# Fitting a nanobody to a PqqD family protein

How does a binder grip a surface where oily and charged side chains lie side by side? This site, on a PqqD family protein from Ignicoccus, spans helices and strands and mixes isoleucines and phenylalanines with lysines, arginines and glutamates. Covering the hydrophobic groups can pay, but charges stripped of water need new partners.

The target: MLRAEGEVIRVEGNKALLRKGKRKFEMGLGALLLWEAFKEGATVEEVRAQIIALTGMSRDEAERIVHEFVSIGMKSGLIVAPSP

The starting nanobody (VHH): DVQLVESGGGSVQAGGSLRLSCAASGKPLRNLAVGWFRQAPGKEREGVAAGYFRLDITYYADSVKGRFTVSLDNAENTVYLQMNSLKPEDTALYYCAAARDPAAVPDDPEEYDYWGQGTQVTVSS

This is the structural model for those sequences.
Amino acid sequence: MLRAEGEVIRVEGNKALLRKGKRKFEMGLGALLLWEAFKEGATVEEVRAQIIALTGMSRDEAERIVHEFVSIGMKSGLIVAPSP
Amino acid sequence: DVQLVESGGGSVQAGGSLRLSCAASGKPLRNLAVGWFRQAPGKEREGVAAGYFRLDITYYADSVKGRFTVSLDNAENTVYLQMNSLKPEDTALYYCAAARDPAAVPDDPEEYDYWGQGTQVTVSS
């Protein structure tokens, strides 16, 4: 179970500005939707299934995109693993 | 293997603009974390801007936010740093860098695997 953490400072046009600690991140709306998919807690498998349903991309591409986003997010603190 | 070549440096008066280019061979930059770093004489190398363009995630140092923009031309496999409203304190040797790990900490030069040789930017008052 993974959870999004951090603060959306603003959304302007097709970009969002997020903050976690001292770092600020600018991301497109696709990345923001991935981040928000974890806001209430989700597994990687749940989010991957949502991305496939929404976009029709292959399972392999969805797996790669979600894995890369989670890797970036966990290292930056935007995604956390609160258990145990 | 990845080779990075920067260009576009030069001298400009304060308030001016420059666009730096970083052309890559070997691997698509879209699949790498790409960063711009700078180093002024007597100072440590610092992160300026970075991006992982597959996911459209970018980072900017507070000192350049709003003035600098990083972007990718995927067809030319070239990343750009557009520098506007330049100040004398922006004077430095600018480096393009890339990391195989998309989760590379954007302002940590030790996280980056490939480096260009740098291009000089000089901003006079």

Every structure and binding effect described here is computed rather than measured. Numbering runs sequentially along each chain, without an antibody numbering scheme. Each round makes a substitution in the nanobody and compares the result with the reference, the best design so far.

## Round 1: R54→Q

What does glutamine in place of this CDR2 arginine do? It makes essentially no predicted difference. R54 lies against the target's R64, like charge beside like charge, whereas Q54 hydrogen bonds to it. That looks favorable, but the binder's Y52 loses its hold on target E68 while other contacts form, so the effects may cancel. R54 stays.

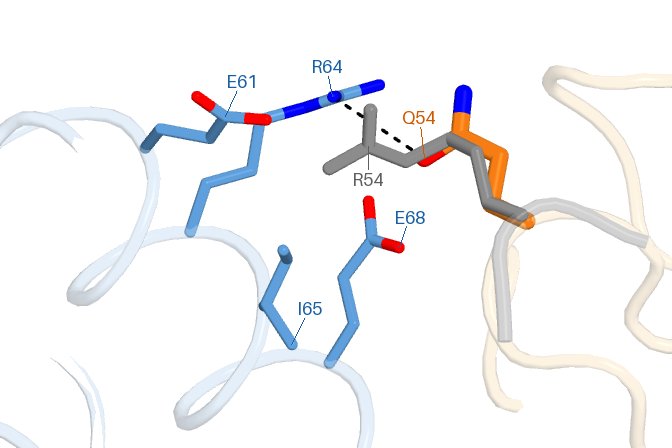
R54→Q near target R64, I65 and E68, with the old side chain gray, the new one orange and target residues blue. The close-ups each come from a single predicted structure, whose polar contacts are dashed; the text goes by what most predictions agree on, which may be fewer bonds.

## Round 2: L55→Y

How does tyrosine compare with leucine at the next CDR2 position? It outperforms the reference in silico. L55 rests on the target's helical I65, E68 and F69. Y55 trades F69 for I72 and adds a hydrogen bond to E68, which the binder's Y52 relinquishes. A ring with a polar tip plausibly suits this mixed patch. The binder's Y59 and Y60 also meet the target strand, although they did so in round 1 without a net benefit. Y55 is carried forward.

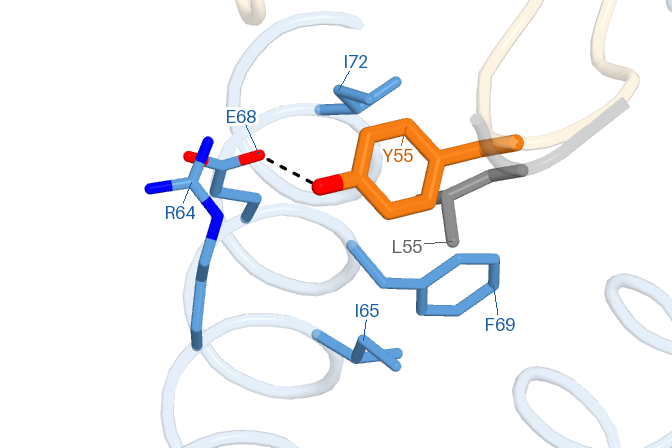
L55→Y with target I65, E68, F69 and I72.

## Round 3: I57→F

What happens when this CDR2 isoleucine becomes phenylalanine? The predicted loss is large. I57 nestles against target M27 and F69, while the variant cannot be placed reliably on the target. The pocket may accept a branched chain yet lack room for a rigid ring. I57 remains.

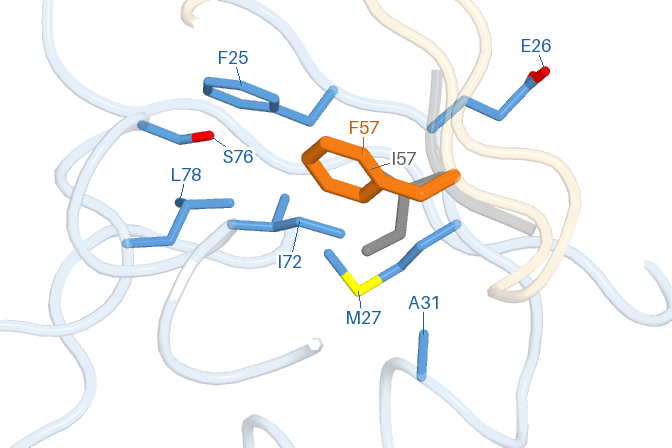
I57→F with target F25, M27, A31 and I72.

## Round 4: Y52→L

How does leucine fare at CDR2 position 52? It underperforms badly in silico. Y52 leans on target I72, and with leucine no dependable binding arrangement emerges. The ring may support the loop as well as cover I72, so being hydrophobic is apparently not enough. The tyrosine is kept.

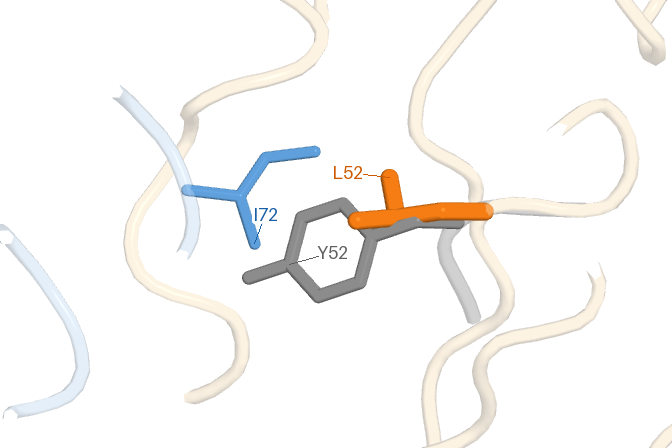
Y52→L beside target I72.

## Round 5: V105→Y

What follows from exchanging a CDR3 valine for tyrosine? A large predicted loss follows. V105 sits against the target's helical K75, but the model of the tyrosine variant is too uncertain to show contacts. Crowding is a possible cause, and the reference is unchanged.

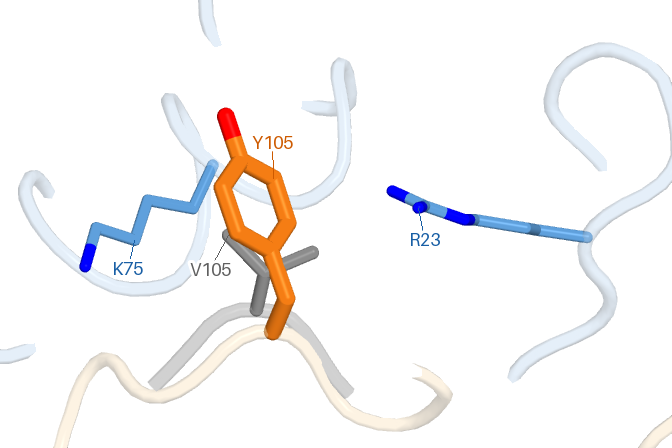
V105→Y near target R23 and K75.

## Round 6: A104→G

How much does the methyl group at CDR3 position 104 matter? Without it, the design falls far behind in silico. A104 only grazes target K75, so contacts do not explain why the glycine variant finds no clear placement. Glycine may make the loop too flexible. A104 stays.

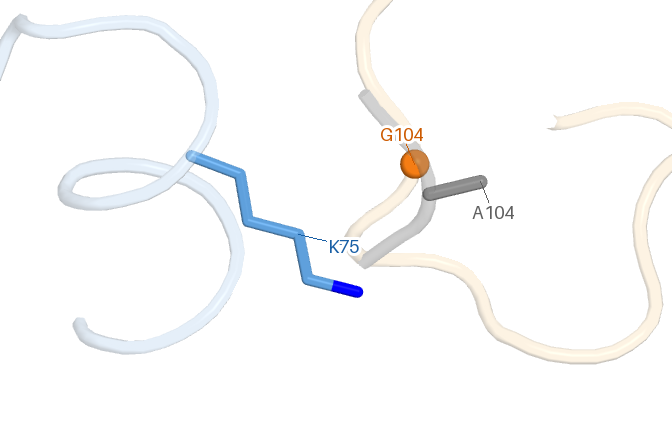
A104→G beside target K75.

## Round 7: V105→A

And what of alanine at position 105? This brings a predicted gain. Valine presses on target K75, whereas alanine just brushes it, and the salt bridge from the binder's framework K65 to target E26 disappears. Lost contacts cannot readily explain a gain, but a smaller side chain may let CDR3 settle more comfortably. A105 joins Y55 in the reference.

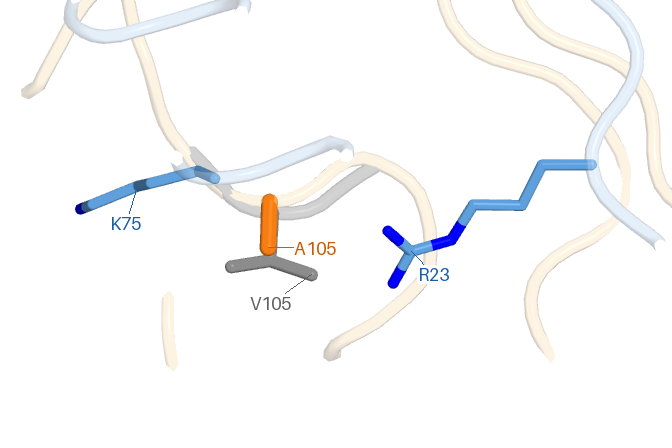
V105→A near target R23 and K75.

## Round 8: A105→W

Where does tryptophan at the same position leave the design? It underperforms by a wide margin in silico. Alanine's light touch on target K75 gives way to a complex with no trustworthy geometry. Alanine ranks above valine and both aromatics fall far below, which suggests that space here is tight. A105 is retained.

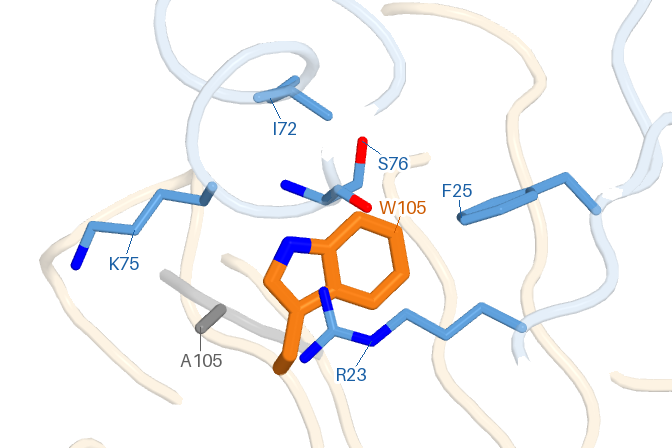
A105→W with target R23, F25, I72, K75 and S76.

## Round 9: P102→S

What is the effect of serine in place of this CDR3 proline? The variant outperforms the reference in silico. Both residues merely skim target E68 and I72, so the cause probably lies elsewhere. The binder's P106 now meets target R23, while its D101 gives up a salt bridge to target K75. Releasing proline's backbone constraint may let the loop reseat itself. S102 is carried forward with Y55 and A105.

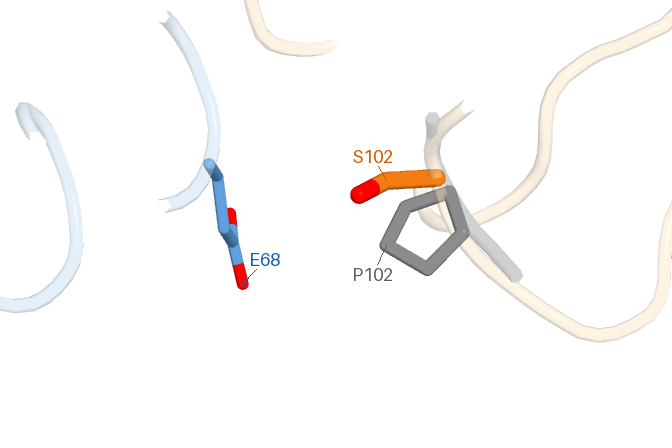
P102→S beside target E68.

## Round 10: T58→Y

What does tyrosine change at CDR2 position 58? The prediction is about level. T58 and Y58 both hydrogen bond to target E26 backbone to backbone, and the ring's added contact with E26 brings no evident benefit. The main chain seems to do the work, and T58 stays.

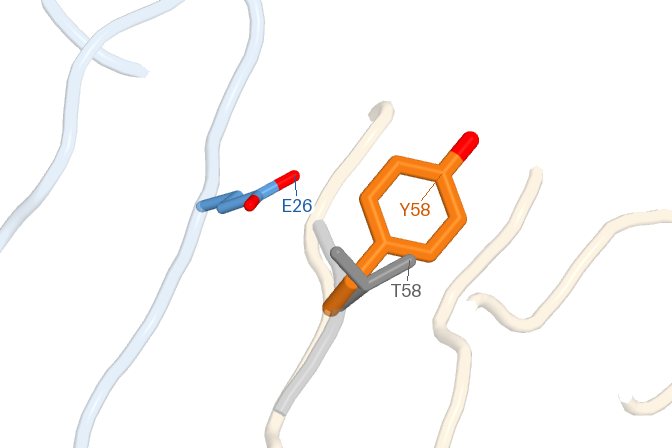
T58→Y beside target E26.

## Round 11: D56→A

How does the design respond to alanine for this CDR2 aspartate? It holds steady in silico. The salt bridge to target K15 and the packing against G28 go, but the backbone hydrogen bond to G28 survives. The ion pair may be worth little because water competes for both charges. The reference keeps D56.

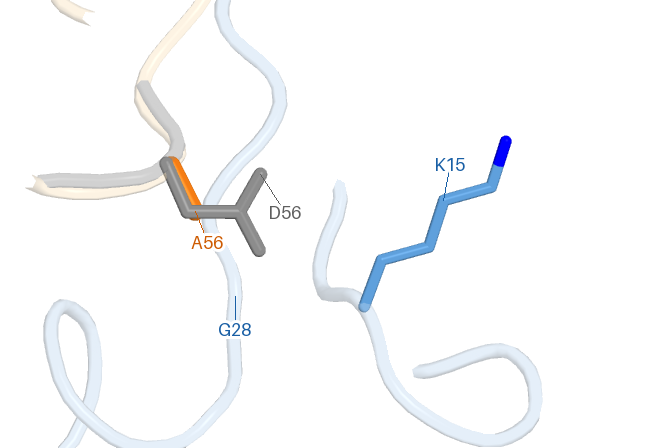
D56→A with target K15 and G28.

## Round 12: D107→Y

What comes of tyrosine for the aspartate at CDR3 position 107? The result is a large predicted loss. D107 forms a salt bridge with target R23. Y107 lies against R23 and hydrogen bonds to it and to the backbone of target K75, but carries no charge. Elsewhere, the binder's Y55 loses its hydrogen bond to E68, I57 leaves M27 and P106 leaves R23. The new contacts apparently cannot compensate, so D107 stays.

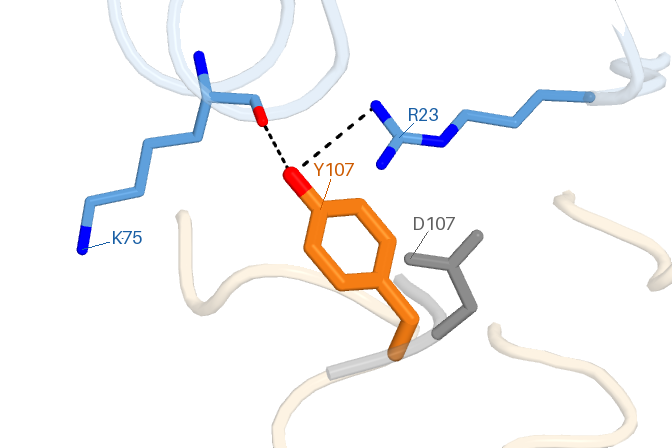
D107→Y with target R23 and K75.

## Round 13: Y55→I

How does isoleucine measure up at CDR2 position 55? The computed outcome is a near tie. I55 covers target E68, F69 and I72, giving up I65 and the hydrogen bond to E68, while the binder's R54 gains a salt bridge to E68. Tyrosine's hydroxyl thus looks replaceable. Both residues reach I72, which the original leucine does not, and that may be their shared advantage. Y55 remains.

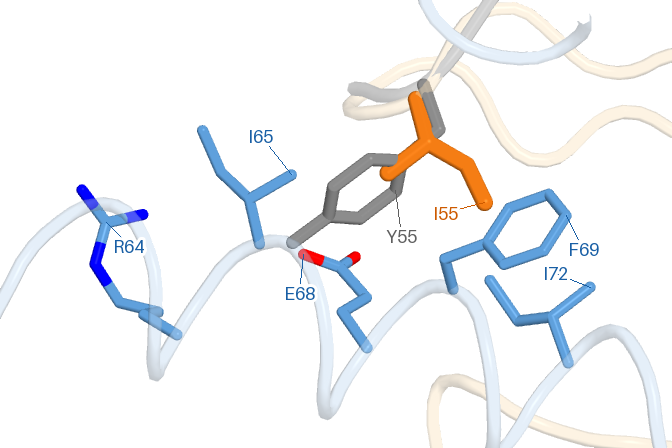
Y55→I with target I65, E68, F69 and I72.

## Round 14: D107→S

What about serine at position 107? It underperforms heavily in silico. The salt bridge to target R23 dwindles to a faint contact, and the binder's Y55, I57 and P106 lose the same interactions as with Y107. Since small and large neutral residues fare alike, the missing charge is the likely cause. D107 is kept.

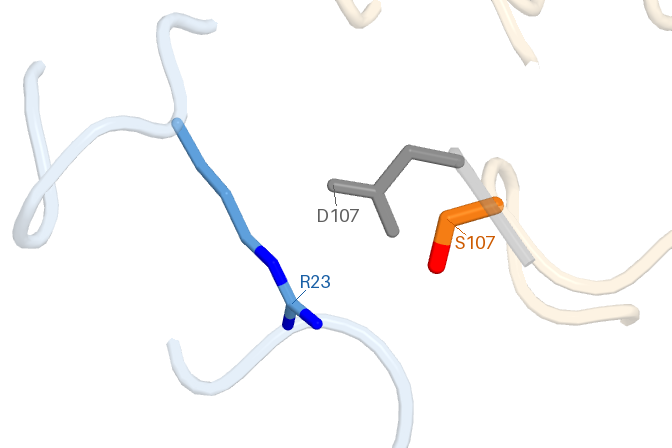
D107→S beside target R23.

## Round 15: P106→S

What does serine do in place of the CDR3 proline at 106? It produces a steep predicted loss. P106 fits against target R23, F25 and S76, where strand and helix meet, and the variant has no credible docked position. Serine probably supplies neither that compact nonpolar surface nor the same loop shape. P106 stays.

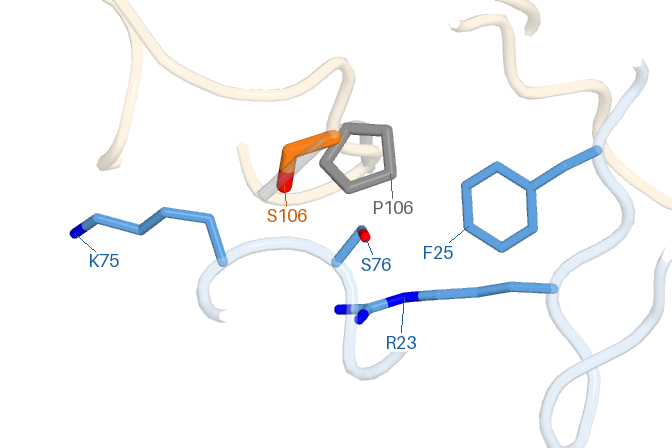
P106→S overlaid on the reference pose, with target R23, F25, K75 and S76.

## Round 16: Y59→E

How does glutamate perform at CDR2 position 59? In silico, it trails the reference by a long way. Y59 lies across target R23 and F25. E59 still touches F25 and forms a salt bridge with R23, but the binder's P106 parts from R23 and S76, and I57 from M27. The ring seems to organize packing in a way that an ion pair cannot. Y59 is retained.

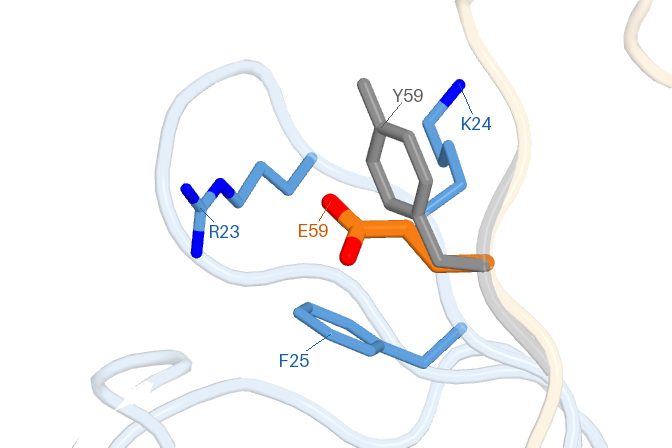
Y59→E with target R23, K24 and F25.

## Round 17: Y59→R

And how does arginine behave there? The predicted loss is again large. Tyrosine's contacts with target R23 and F25 give way to an unresolved binding mode. Repulsion from R23 may contribute, but both charges fare poorly, which points to the lost ring. Y59 stays.

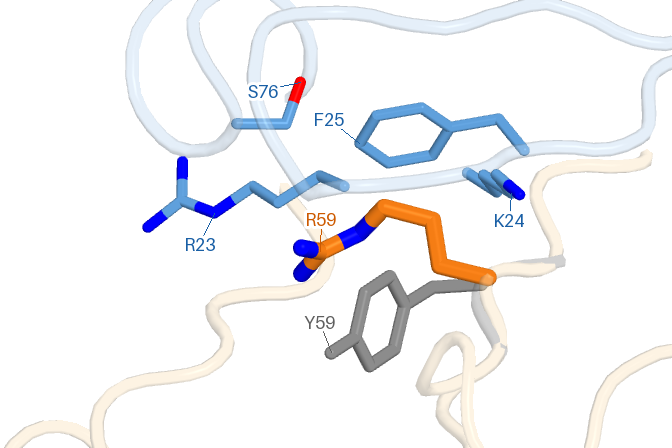
Y59→R overlaid on the reference pose, with target R23, K24, F25 and S76.

## What this target asks of a binder

The best design carries L55→Y/P102→S/V105→A. It far outperforms the start in silico, and its interface is modelled with confidence.

Its sequence: DVQLVESGGGSVQAGGSLRLSCAASGKPLRNLAVGWFRQAPGKEREGVAAGYFRYDITYYADSVKGRFTVSLDNAENTVYLQMNSLKPEDTALYYCAAARDSAAAPDDPEEYDYWGQGTQVTVSS

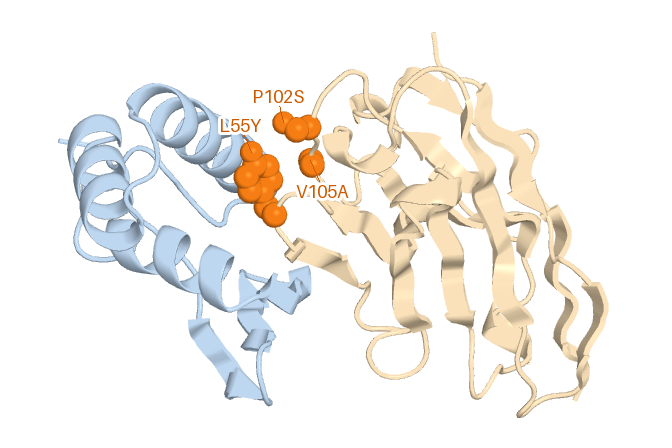
The final complex, with the target pale blue, the binder pale orange and side chains that differ from the start as orange spheres.

The predictions favor a CDR2 that covers the target's hydrophobic residues with particular shapes: Y52 on I72, tyrosine or isoleucine at 55 on the helix, I57 against M27, A31 and F69, and Y59 across R23 and F25. Binder positions 56, 58 and 60 hydrogen bond to the backbone of target G28, E26 and K24, and the side chains at 56 and 58 tolerate the changes tried.

In CDR3, the predictions favor serine over proline at 102, alanine at 104 and 105, proline at 106 and a negative charge at 107 facing target R23. They disfavor aromatic bulk at 57 or 105, leucine at 52, glycine at 104, serine at 106, a charge at 59 and a neutral residue at 107. Salt bridges need judging individually: the one to target R23 from D107 appears central, while the one to K15 appears dispensable.